Engineer: The target is a subtilisin inhibitor domain-containing protein from Actinophytocola, possibly just one domain of it.

Its sequence: MNLTRIGGALLAAALPFAVTGVASASTSTSLTLTLSSPDGVEEVVELECDPPGGSHPNAKSACVELHMAQGDFDKLADHQPSASCTMEYRPLTAEARGTWHGNPADWRHEFGNDCTLRAATGSVFRF

The starting 64-residue minibinder: QKMSVEEYLDFFEEYGLEEYLEELAEEYGFELSFYDFYDLLYKFYENGVTSYEEIKEIFEEYIQ

Folding the sequences together gives this model.
């Protein structure tokens, strides 16, 4: 896959004033994703989408799912397979912070257990 | 929906469908951006695409 063909040219930042060569980072995605539990265990990854990357183990699928939700973390559930979850209470807090397509992202949600987290967020918080 | 997006992407890559899409884009002189790639994957996933013929049909509609 030639996913890197459309990468911005950093040298454009040196262009004359008429082309304000601000290859704006406003189209970039750079997110810090955090899972935490009440006992203090915390997992943190970085997610990038242009190209897919960062420390996220499933960056490509996470980026596709986030694109399907148009960057709205509350809409990730709309595109997940149906799941039946137990009522077991082992809460997790999911947080996202950073930039999606140049716009600020700041989202946080508590889930009753891992099953409900996975059902709501797919691969985005699967790390 | 029975397959997760992650499972579908693994299938898509493993069965050579991603390579076929890249070859189609090259054949048509179309440069796939990351947004094009995500848009097309979404369409393939929604339609349960598993064959080269289906990829070609959707791709040709996409670039019109």
């Amino acid at each position: 896959m030639n996913l890197t063909r459309i990468g911005g040219a950093l040298l454009a930042a040196a262009l004359p004033f008429a082309v304000t060569g601000v290859a704006s980072a406003s189209t970039s995605t750079s997110l810090t994703l955090t899972l935490s539990s009440p006992d203090g265990v915390e997992e943190v990854v970085e997610l990038e989408c242009d190209p897919p990357g960062g420390s996220h183990p499933n960056a490509k699928s996470a980026c596709v799912e986030l694109h399907m939700a148009q960057g709205d973390f509350d809409k990730l559930a709309d595109h997940q397979p149906s799941a039946s979850c137990t009522m077991e209470y082992r809460p997790l807090t999911a947080e996202a912070r950073g930039t999606w397509h140049g716009n600020p992202a700041d989202w946080r949600h508590e889930f009753g257990n891992d099953c409900t987290l996975r059902a709501a967020t797919g691969s985005v918080f699967r790390f | 929906q029975k397959m997760s997006v992650e499972e579908y992407l693994d299938f898509f890559e493993e069965y050579g469908l991603e390579e076929y899409l890249e070859e189609l884009a090259e054949e048509y002189g179309f440069e796939l951006s990351f947004y094009d790639f995500y848009d097309l994957l979404y369409k393939f996933y929604e339609n349960g695409v598993t064959s080269y013929e289906e990829i070609k049909e959707i791709f040709e509609e996409y670039i019109q």

Where is the site?

Analyst: It spans the target's helical stretch from Lys60 to Met68 and loop residues including Asp50, Pro51, Pro52 and His79. Every structure and binding effect here comes from computation, not experiment.

Engineer: Each round alters the best binder so far, the incumbent. What about glutamate 13 to glutamine with glutamate 18 to aspartate?

Analyst: The pair ranks lower. The glutamates, in the binder's first and second helices, both form salt bridges with target Lys60. Neutral glutamine and shorter aspartate lose them, probably a poor trade for their contact with target Met1.

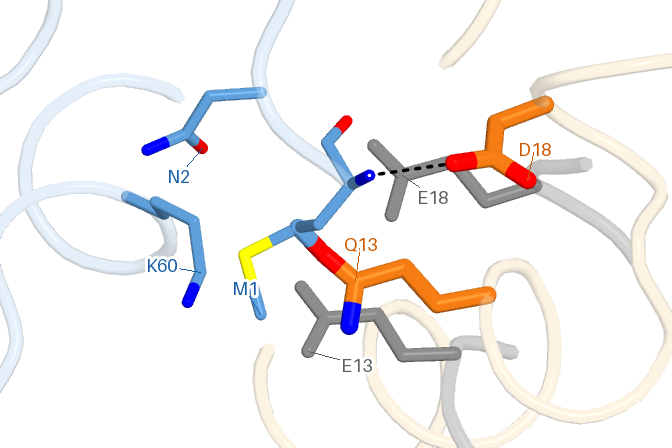
Glutamate 13 to glutamine and glutamate 18 to aspartate near target Met1 and Lys60, with old side chains gray, new ones orange and target residues blue. Dashes in these pictures mark polar contacts in a single prediction; the text counts only contacts that most of the models share.

Engineer: And leucine 9 to methionine with phenylalanine 34 to leucine?

Analyst: That is predicted to impair binding severely, and no reliable pose emerges. Binder Leu9 lies against target Lys60, Ser61 and Val64, while Phe34, in the binder's third helix, covers target Leu3 and Asp50 through Pro52. Either substitution could spoil the fit.

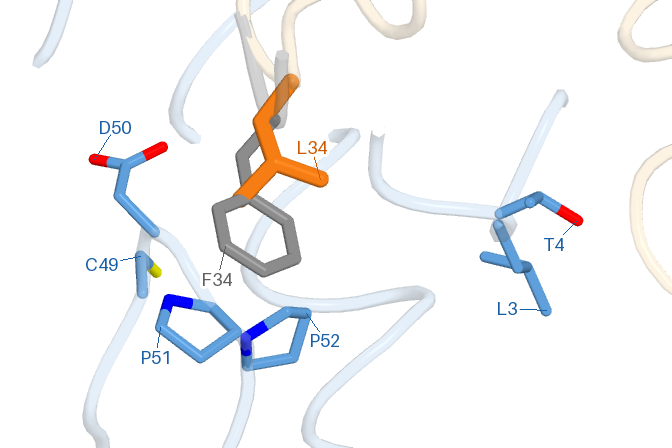
Phenylalanine 34 to leucine beside target Leu3, Asp50, Pro51 and Pro52.

Engineer: Glutamate 18 to leucine, phenylalanine 34 to tyrosine and phenylalanine 37 to tryptophan?

Analyst: We expect a weaker binder. The tyrosine keeps the target's Asp50 loop, but leucine cannot form a salt bridge, and tryptophan retains target Leu3 while leaving Lys60. The pose shifts, and binder Tyr35 loses its backbone hydrogen bond to target Thr27.

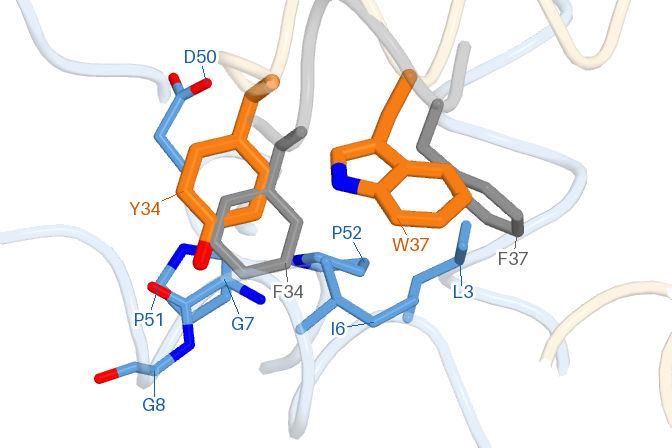
Phenylalanine 34 to tyrosine and phenylalanine 37 to tryptophan near target Leu3, Pro51 and Pro52.

Engineer: How about glutamate 22 to arginine, phenylalanine 34 to alanine and aspartate 39 to leucine?

Analyst: It ranks far lower, with its placement uncertain. Binder Glu22 only grazes the target, so the likelier costs are the missing ring and binder Asp39's hydrogen bond to target His67, which leucine cannot make.

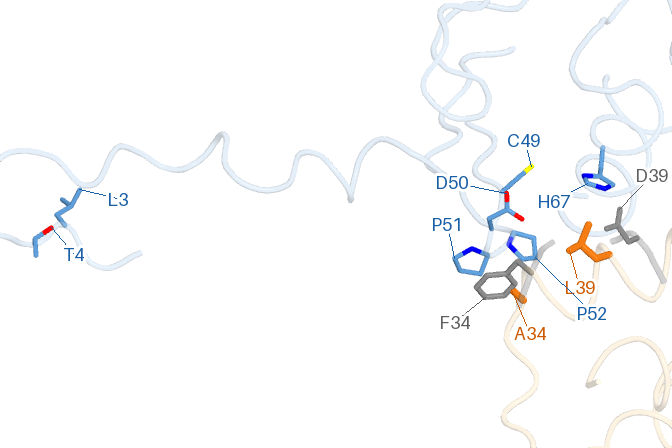
Phenylalanine 34 to alanine and aspartate 39 to leucine near target Pro51, Pro52 and His67.

Engineer: Glutamate 6 to lysine, glutamate 31 to proline and leucine 32 to methionine?

Analyst: This ranks far higher and becomes the incumbent. In the binder's first helix, Lys6 gives up glutamate's salt bridge with target Arg126, keeps Ser61 and adds Asn58. Binder Tyr35 and Asp39 now pack against target His67. Positions 31 and 32, in a loop without lasting target contact, might help by shaping the binder, so lysine cannot take sole credit.

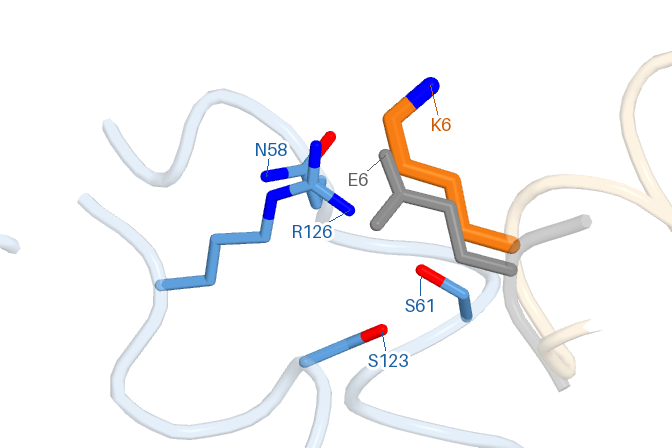
Glutamate 6 to lysine near target Asn58, Ser61 and Arg126.

Engineer: What about phenylalanine 34 to valine, tyrosine 38 to threonine and tyrosine 42 to leucine?

Analyst: Together they are predicted to be very harmful, and the docking is unresolved. Three rings leave the binder's third helix. Its Tyr38 normally hydrogen-bonds to the backbone of target Cys49 and contacts Cys63, Val64 and His67, a span threonine probably cannot cover.

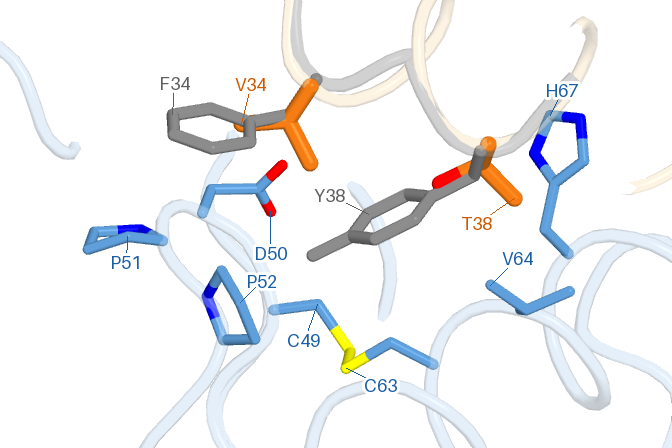
Tyrosine 38 to threonine and phenylalanine 34 to valine, overlaid on the earlier pose near target Cys49, Pro52 and Val64.

Engineer: Lysine 6 to glycine with tyrosine 38 to phenylalanine?

Analyst: Expect a much weaker binder. Phenylalanine keeps the ring's packing and adds target Pro52, but lacks the hydroxyl for the Cys49 hydrogen bond. Glycine loses target Asn58, only skims Ser61, and may loosen the binder's helix.

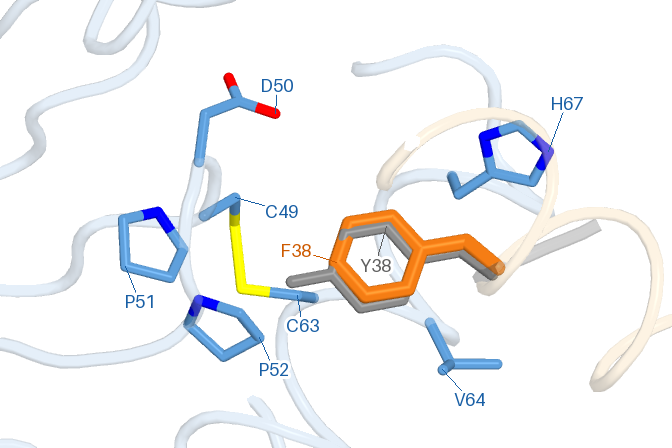
Tyrosine 38 to phenylalanine among target Cys49, Pro52, Cys63, Val64 and His67.

Engineer: And phenylalanine 34 to alanine with tyrosine 38 to phenylalanine?

Analyst: That ranks lower. The hydrogen bond to target Cys49 disappears again, and alanine reaches Asp50 but neither proline. The drop is smaller than in the previous round, suggesting that glycine at 6 costs more than alanine at 34.

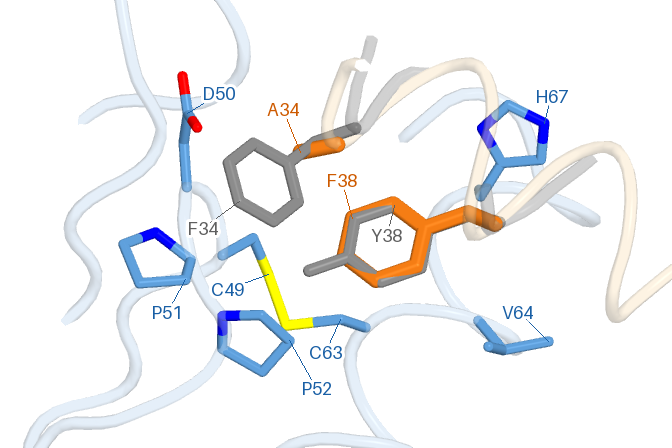
Tyrosine 38 to phenylalanine and phenylalanine 34 to alanine near target Cys49, Asp50 and Pro52.

Engineer: Valine 5 to alanine, glutamate 18 to aspartate and phenylalanine 37 to isoleucine?

Analyst: Predicted binding is badly impaired, with no trustworthy arrangement. Binder Val5 rests on target Val64, Glu65 and Met68, and alanine offers less hydrophobic surface. The other substitutions shrink two partners of target Lys60, so the losses may add up.

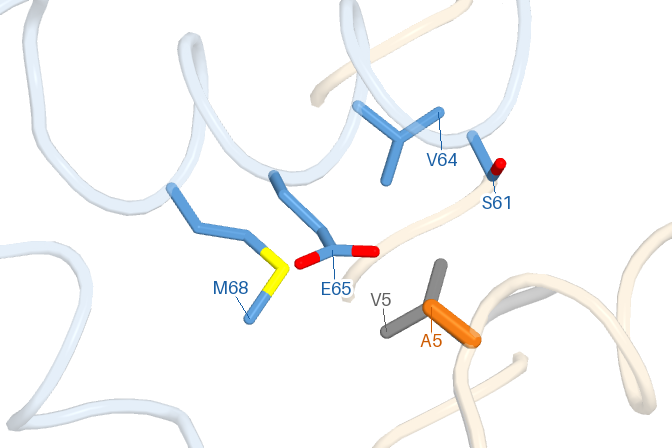
Valine 5 to alanine, superimposed on the earlier pose near target Val64, Glu65 and Met68.

Engineer: What of lysine 6 to glutamine with glutamate 13 to aspartate?

Analyst: The variant ranks lower. Yet glutamine retains the packing and adds hydrogen bonds to target Asn58 and Arg126, while aspartate preserves the Lys60 salt bridge. Binder Leu41 replaces Phe37 against that lysine. These contacts don't explain the decline.

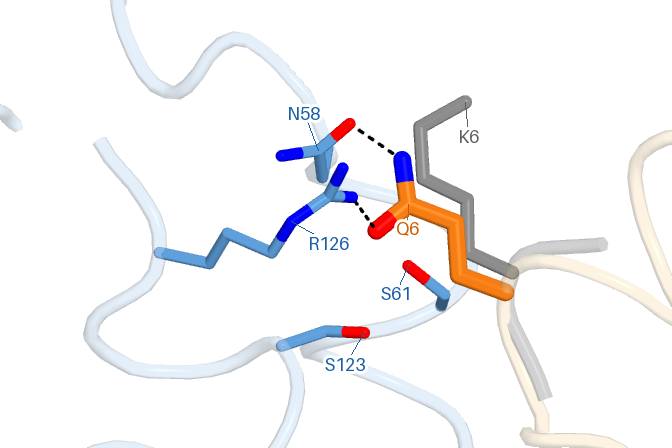
Lysine 6 to glutamine near target Asn58, Ser61 and Arg126.

Engineer: Glutamate 18 to aspartate with phenylalanine 34 to arginine?

Analyst: This is expected to bind much more weakly. Aspartate again fails to reach target Lys60, and arginine holds only Pro51 of the loop. Binder Tyr38 also stops packing against target Cys49 and Cys63, so the disturbance appears to spread.

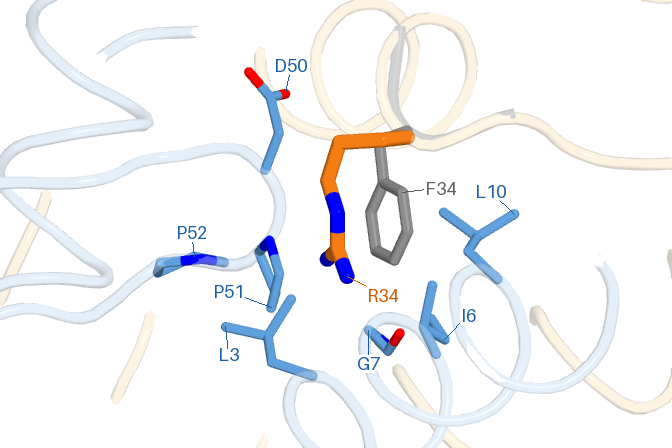
Phenylalanine 34 to arginine near target Asp50, Pro51 and Pro52, with the old binder overlaid on the new pose.

Engineer: Leucine 9 to tyrosine, phenylalanine 37 to glutamine and tyrosine 38 to valine?

Analyst: The combination ranks far lower, and its position on the target is unclear. A bulky ring at 9 may crowd the target helix, while valine at 38 probably leaves a gap beside it.

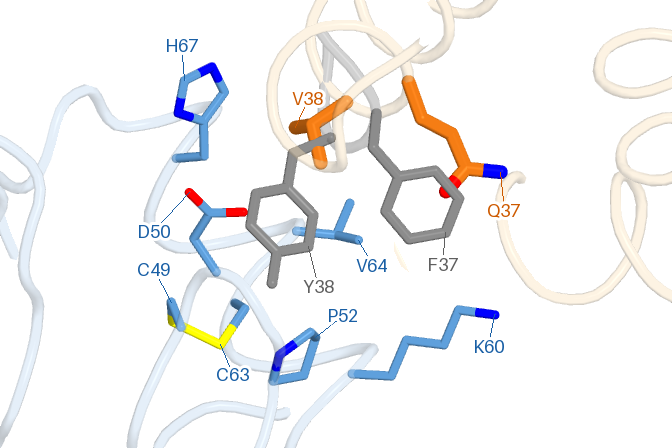
Tyrosine 38 to valine and phenylalanine 37 to glutamine near target Cys49, Lys60 and Val64.

Engineer: How about lysine 2 to phenylalanine, lysine 6 to threonine and phenylalanine 34 to lysine?

Analyst: They are predicted to do great harm, leaving no dependable pose. The original side chains meet target Pro81, Asn58 and Ser61, and the Asp50 loop, respectively. With three patches altered, the cause is unclear.

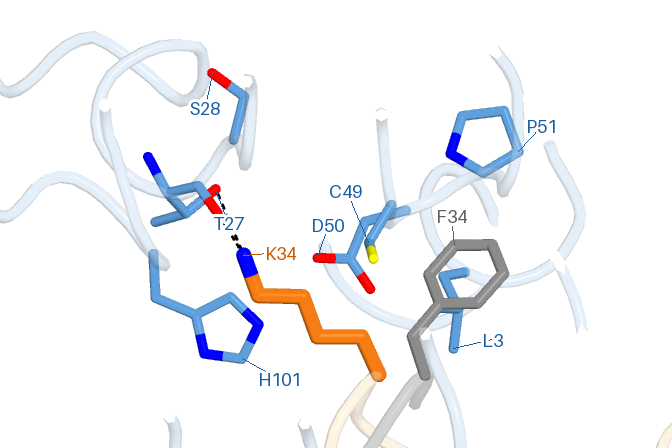
Phenylalanine 34 to lysine near target Asp50, Pro51 and His101.

Engineer: Leucine 9 to histidine with tyrosine 38 to glutamine?

Analyst: A far weaker binder is expected, with no convincing placement. Both original residues touch target Val64, and their polar replacements probably suit that hydrophobic surface poorly.

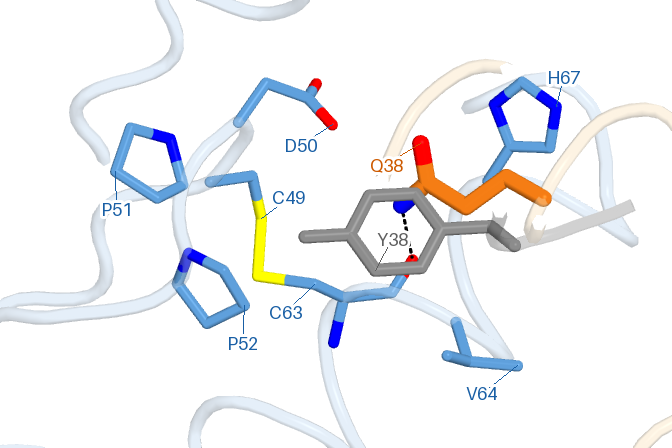
Tyrosine 38 to glutamine among target Cys49, Cys63, Val64 and His67.

Engineer: Lysine 6 to alanine with threonine 50 to lysine?

Analyst: That is predicted to impair binding. Alanine loses target Asn58 and merely brushes Ser61, and binder Asp39 no longer packs against target His67. Binder loop position 50 has no stable target contact either way, making the shortened side chain at 6 the likelier cause.

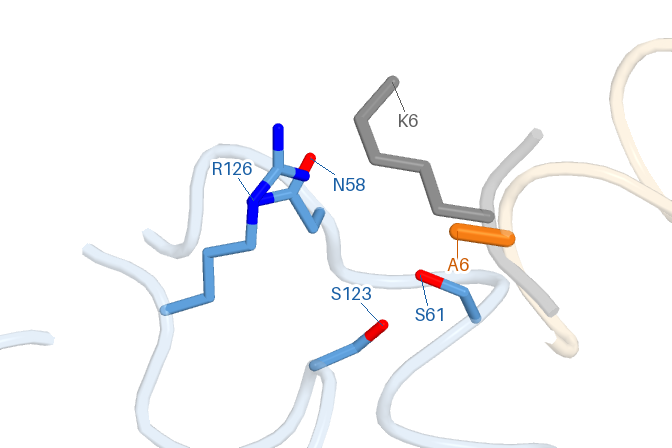
Lysine 6 to alanine near target Asn58, Ser61 and Ser123.

Engineer: Serine 4 to asparagine with tyrosine 42 to glycine?

Analyst: The pair is predicted to improve binding and becomes the incumbent. Binder Asn4, in the opening loop, picks up target Pro81. Glycine surrenders most of tyrosine's contact with target Met68, but binder Glu46, a helical turn away, now packs there. Removing the ring may make room for it.

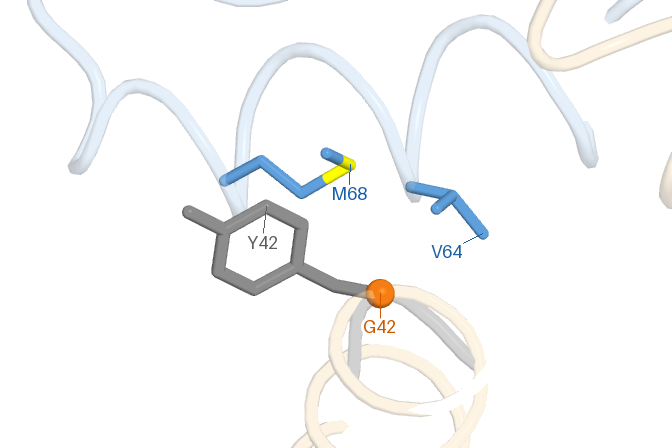
Tyrosine 42 to glycine near target Val64 and Met68, with the old binder superimposed on the new pose.

Engineer: Proline 31 to valine with phenylalanine 34 to methionine?

Analyst: These are predicted to be harmless but no help, so the incumbent stays. The pose shifts, and methionine keeps target Pro51 and Pro52 while losing Leu3 and Asp50. Position 31 still has no lasting target contact. A ring at 34 seems dispensable.

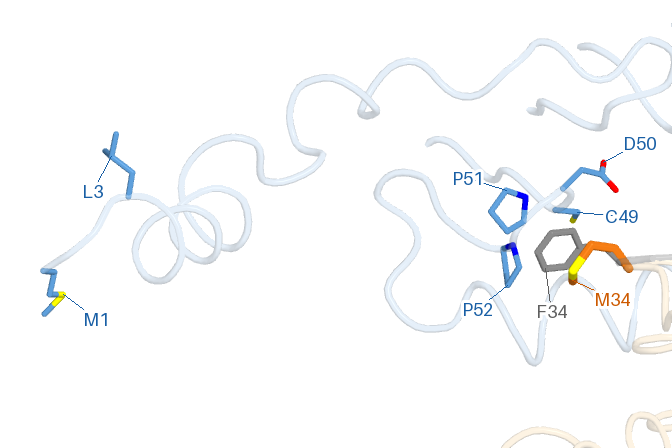
Phenylalanine 34 to methionine near target Leu3, Pro51 and Pro52.

Engineer: Phenylalanine 30 to valine with phenylalanine 37 to leucine?

Analyst: It ranks about level, and neither is carried forward. Loop position 30 stays off the interface. Leucine loses the ring's contacts with target Met1 and Lys60, and binder Glu13 loses its salt bridge, so these interactions appear expendable here.

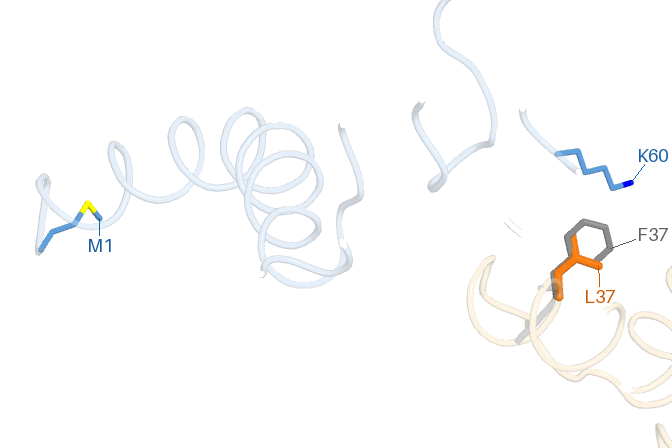
Phenylalanine 37 to leucine near target Met1 and Lys60.

Engineer: And phenylalanine 34 to aspartate with glutamate 46 to isoleucine?

Analyst: We expect a stronger binder, and it takes over as incumbent. Isoleucine keeps target Met68 and trades a hydrogen bond with His79 for packing, plausibly a better match for that partly hydrophobic patch. Aspartate touches target Asp50 and Pro51, though like charges suggest no advantage. The pose shifts, and binder Tyr38 leaves target Cys49, hydrogen bond included, and gains Lys60. Neither substitution is tested alone.

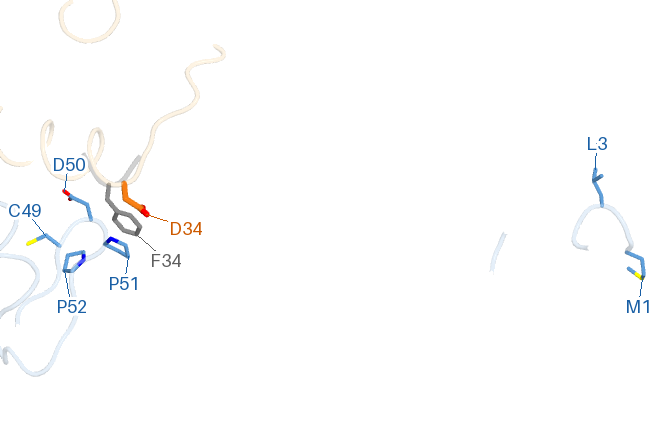
Phenylalanine 34 to aspartate near target Asp50, Pro51 and Pro52.

Engineer: Which design is best overall?

Analyst: That one, which ranks far higher than the start and has a confidently predicted interface. It carries binder Asn4, Lys6, Pro31, Met32, Asp34, Gly42 and Ile46.

Its sequence: QKMNVKEYLDFFEEYGLEEYLEELAEEYGFPMSDYDFYDLLGKFYINGVTSYEEIKEIFEEYIQ

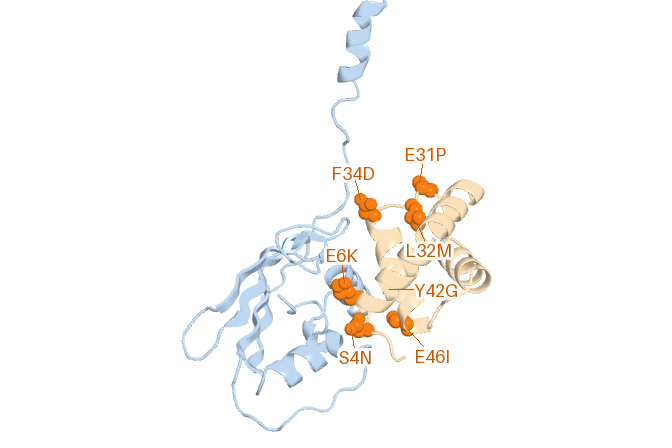
The final complex, with the target pale blue, the binder pale orange and side chains differing from the start as orange spheres.

Engineer: So what does this target want?

Analyst: The predictions favor hydrophobic cover for its helix: binder Val5, Leu9, Tyr38 and Leu41 around target Val64, and binder Tyr45 and Ile46 over target Met68 and His79. Tyrosine is favored at 38, although its hydrogen bond is absent from the best design.

Around that core, they favor binder Lys6 along target Asn58 and Ser61, binder Glu13 and Glu18 paired with target Lys60, and binder Tyr35 and Asp39 at target His67. Position 42 can be tiny, and 34 accommodates phenylalanine, methionine or aspartate in the right company.

Since every round combines substitutions, the cautions are inferences. The predictions favor avoiding small or nonaromatic residues at 38, replacements for leucine at 9, short side chains at 6, positive charge at 34, and anything at 18 that cannot pair with target Lys60.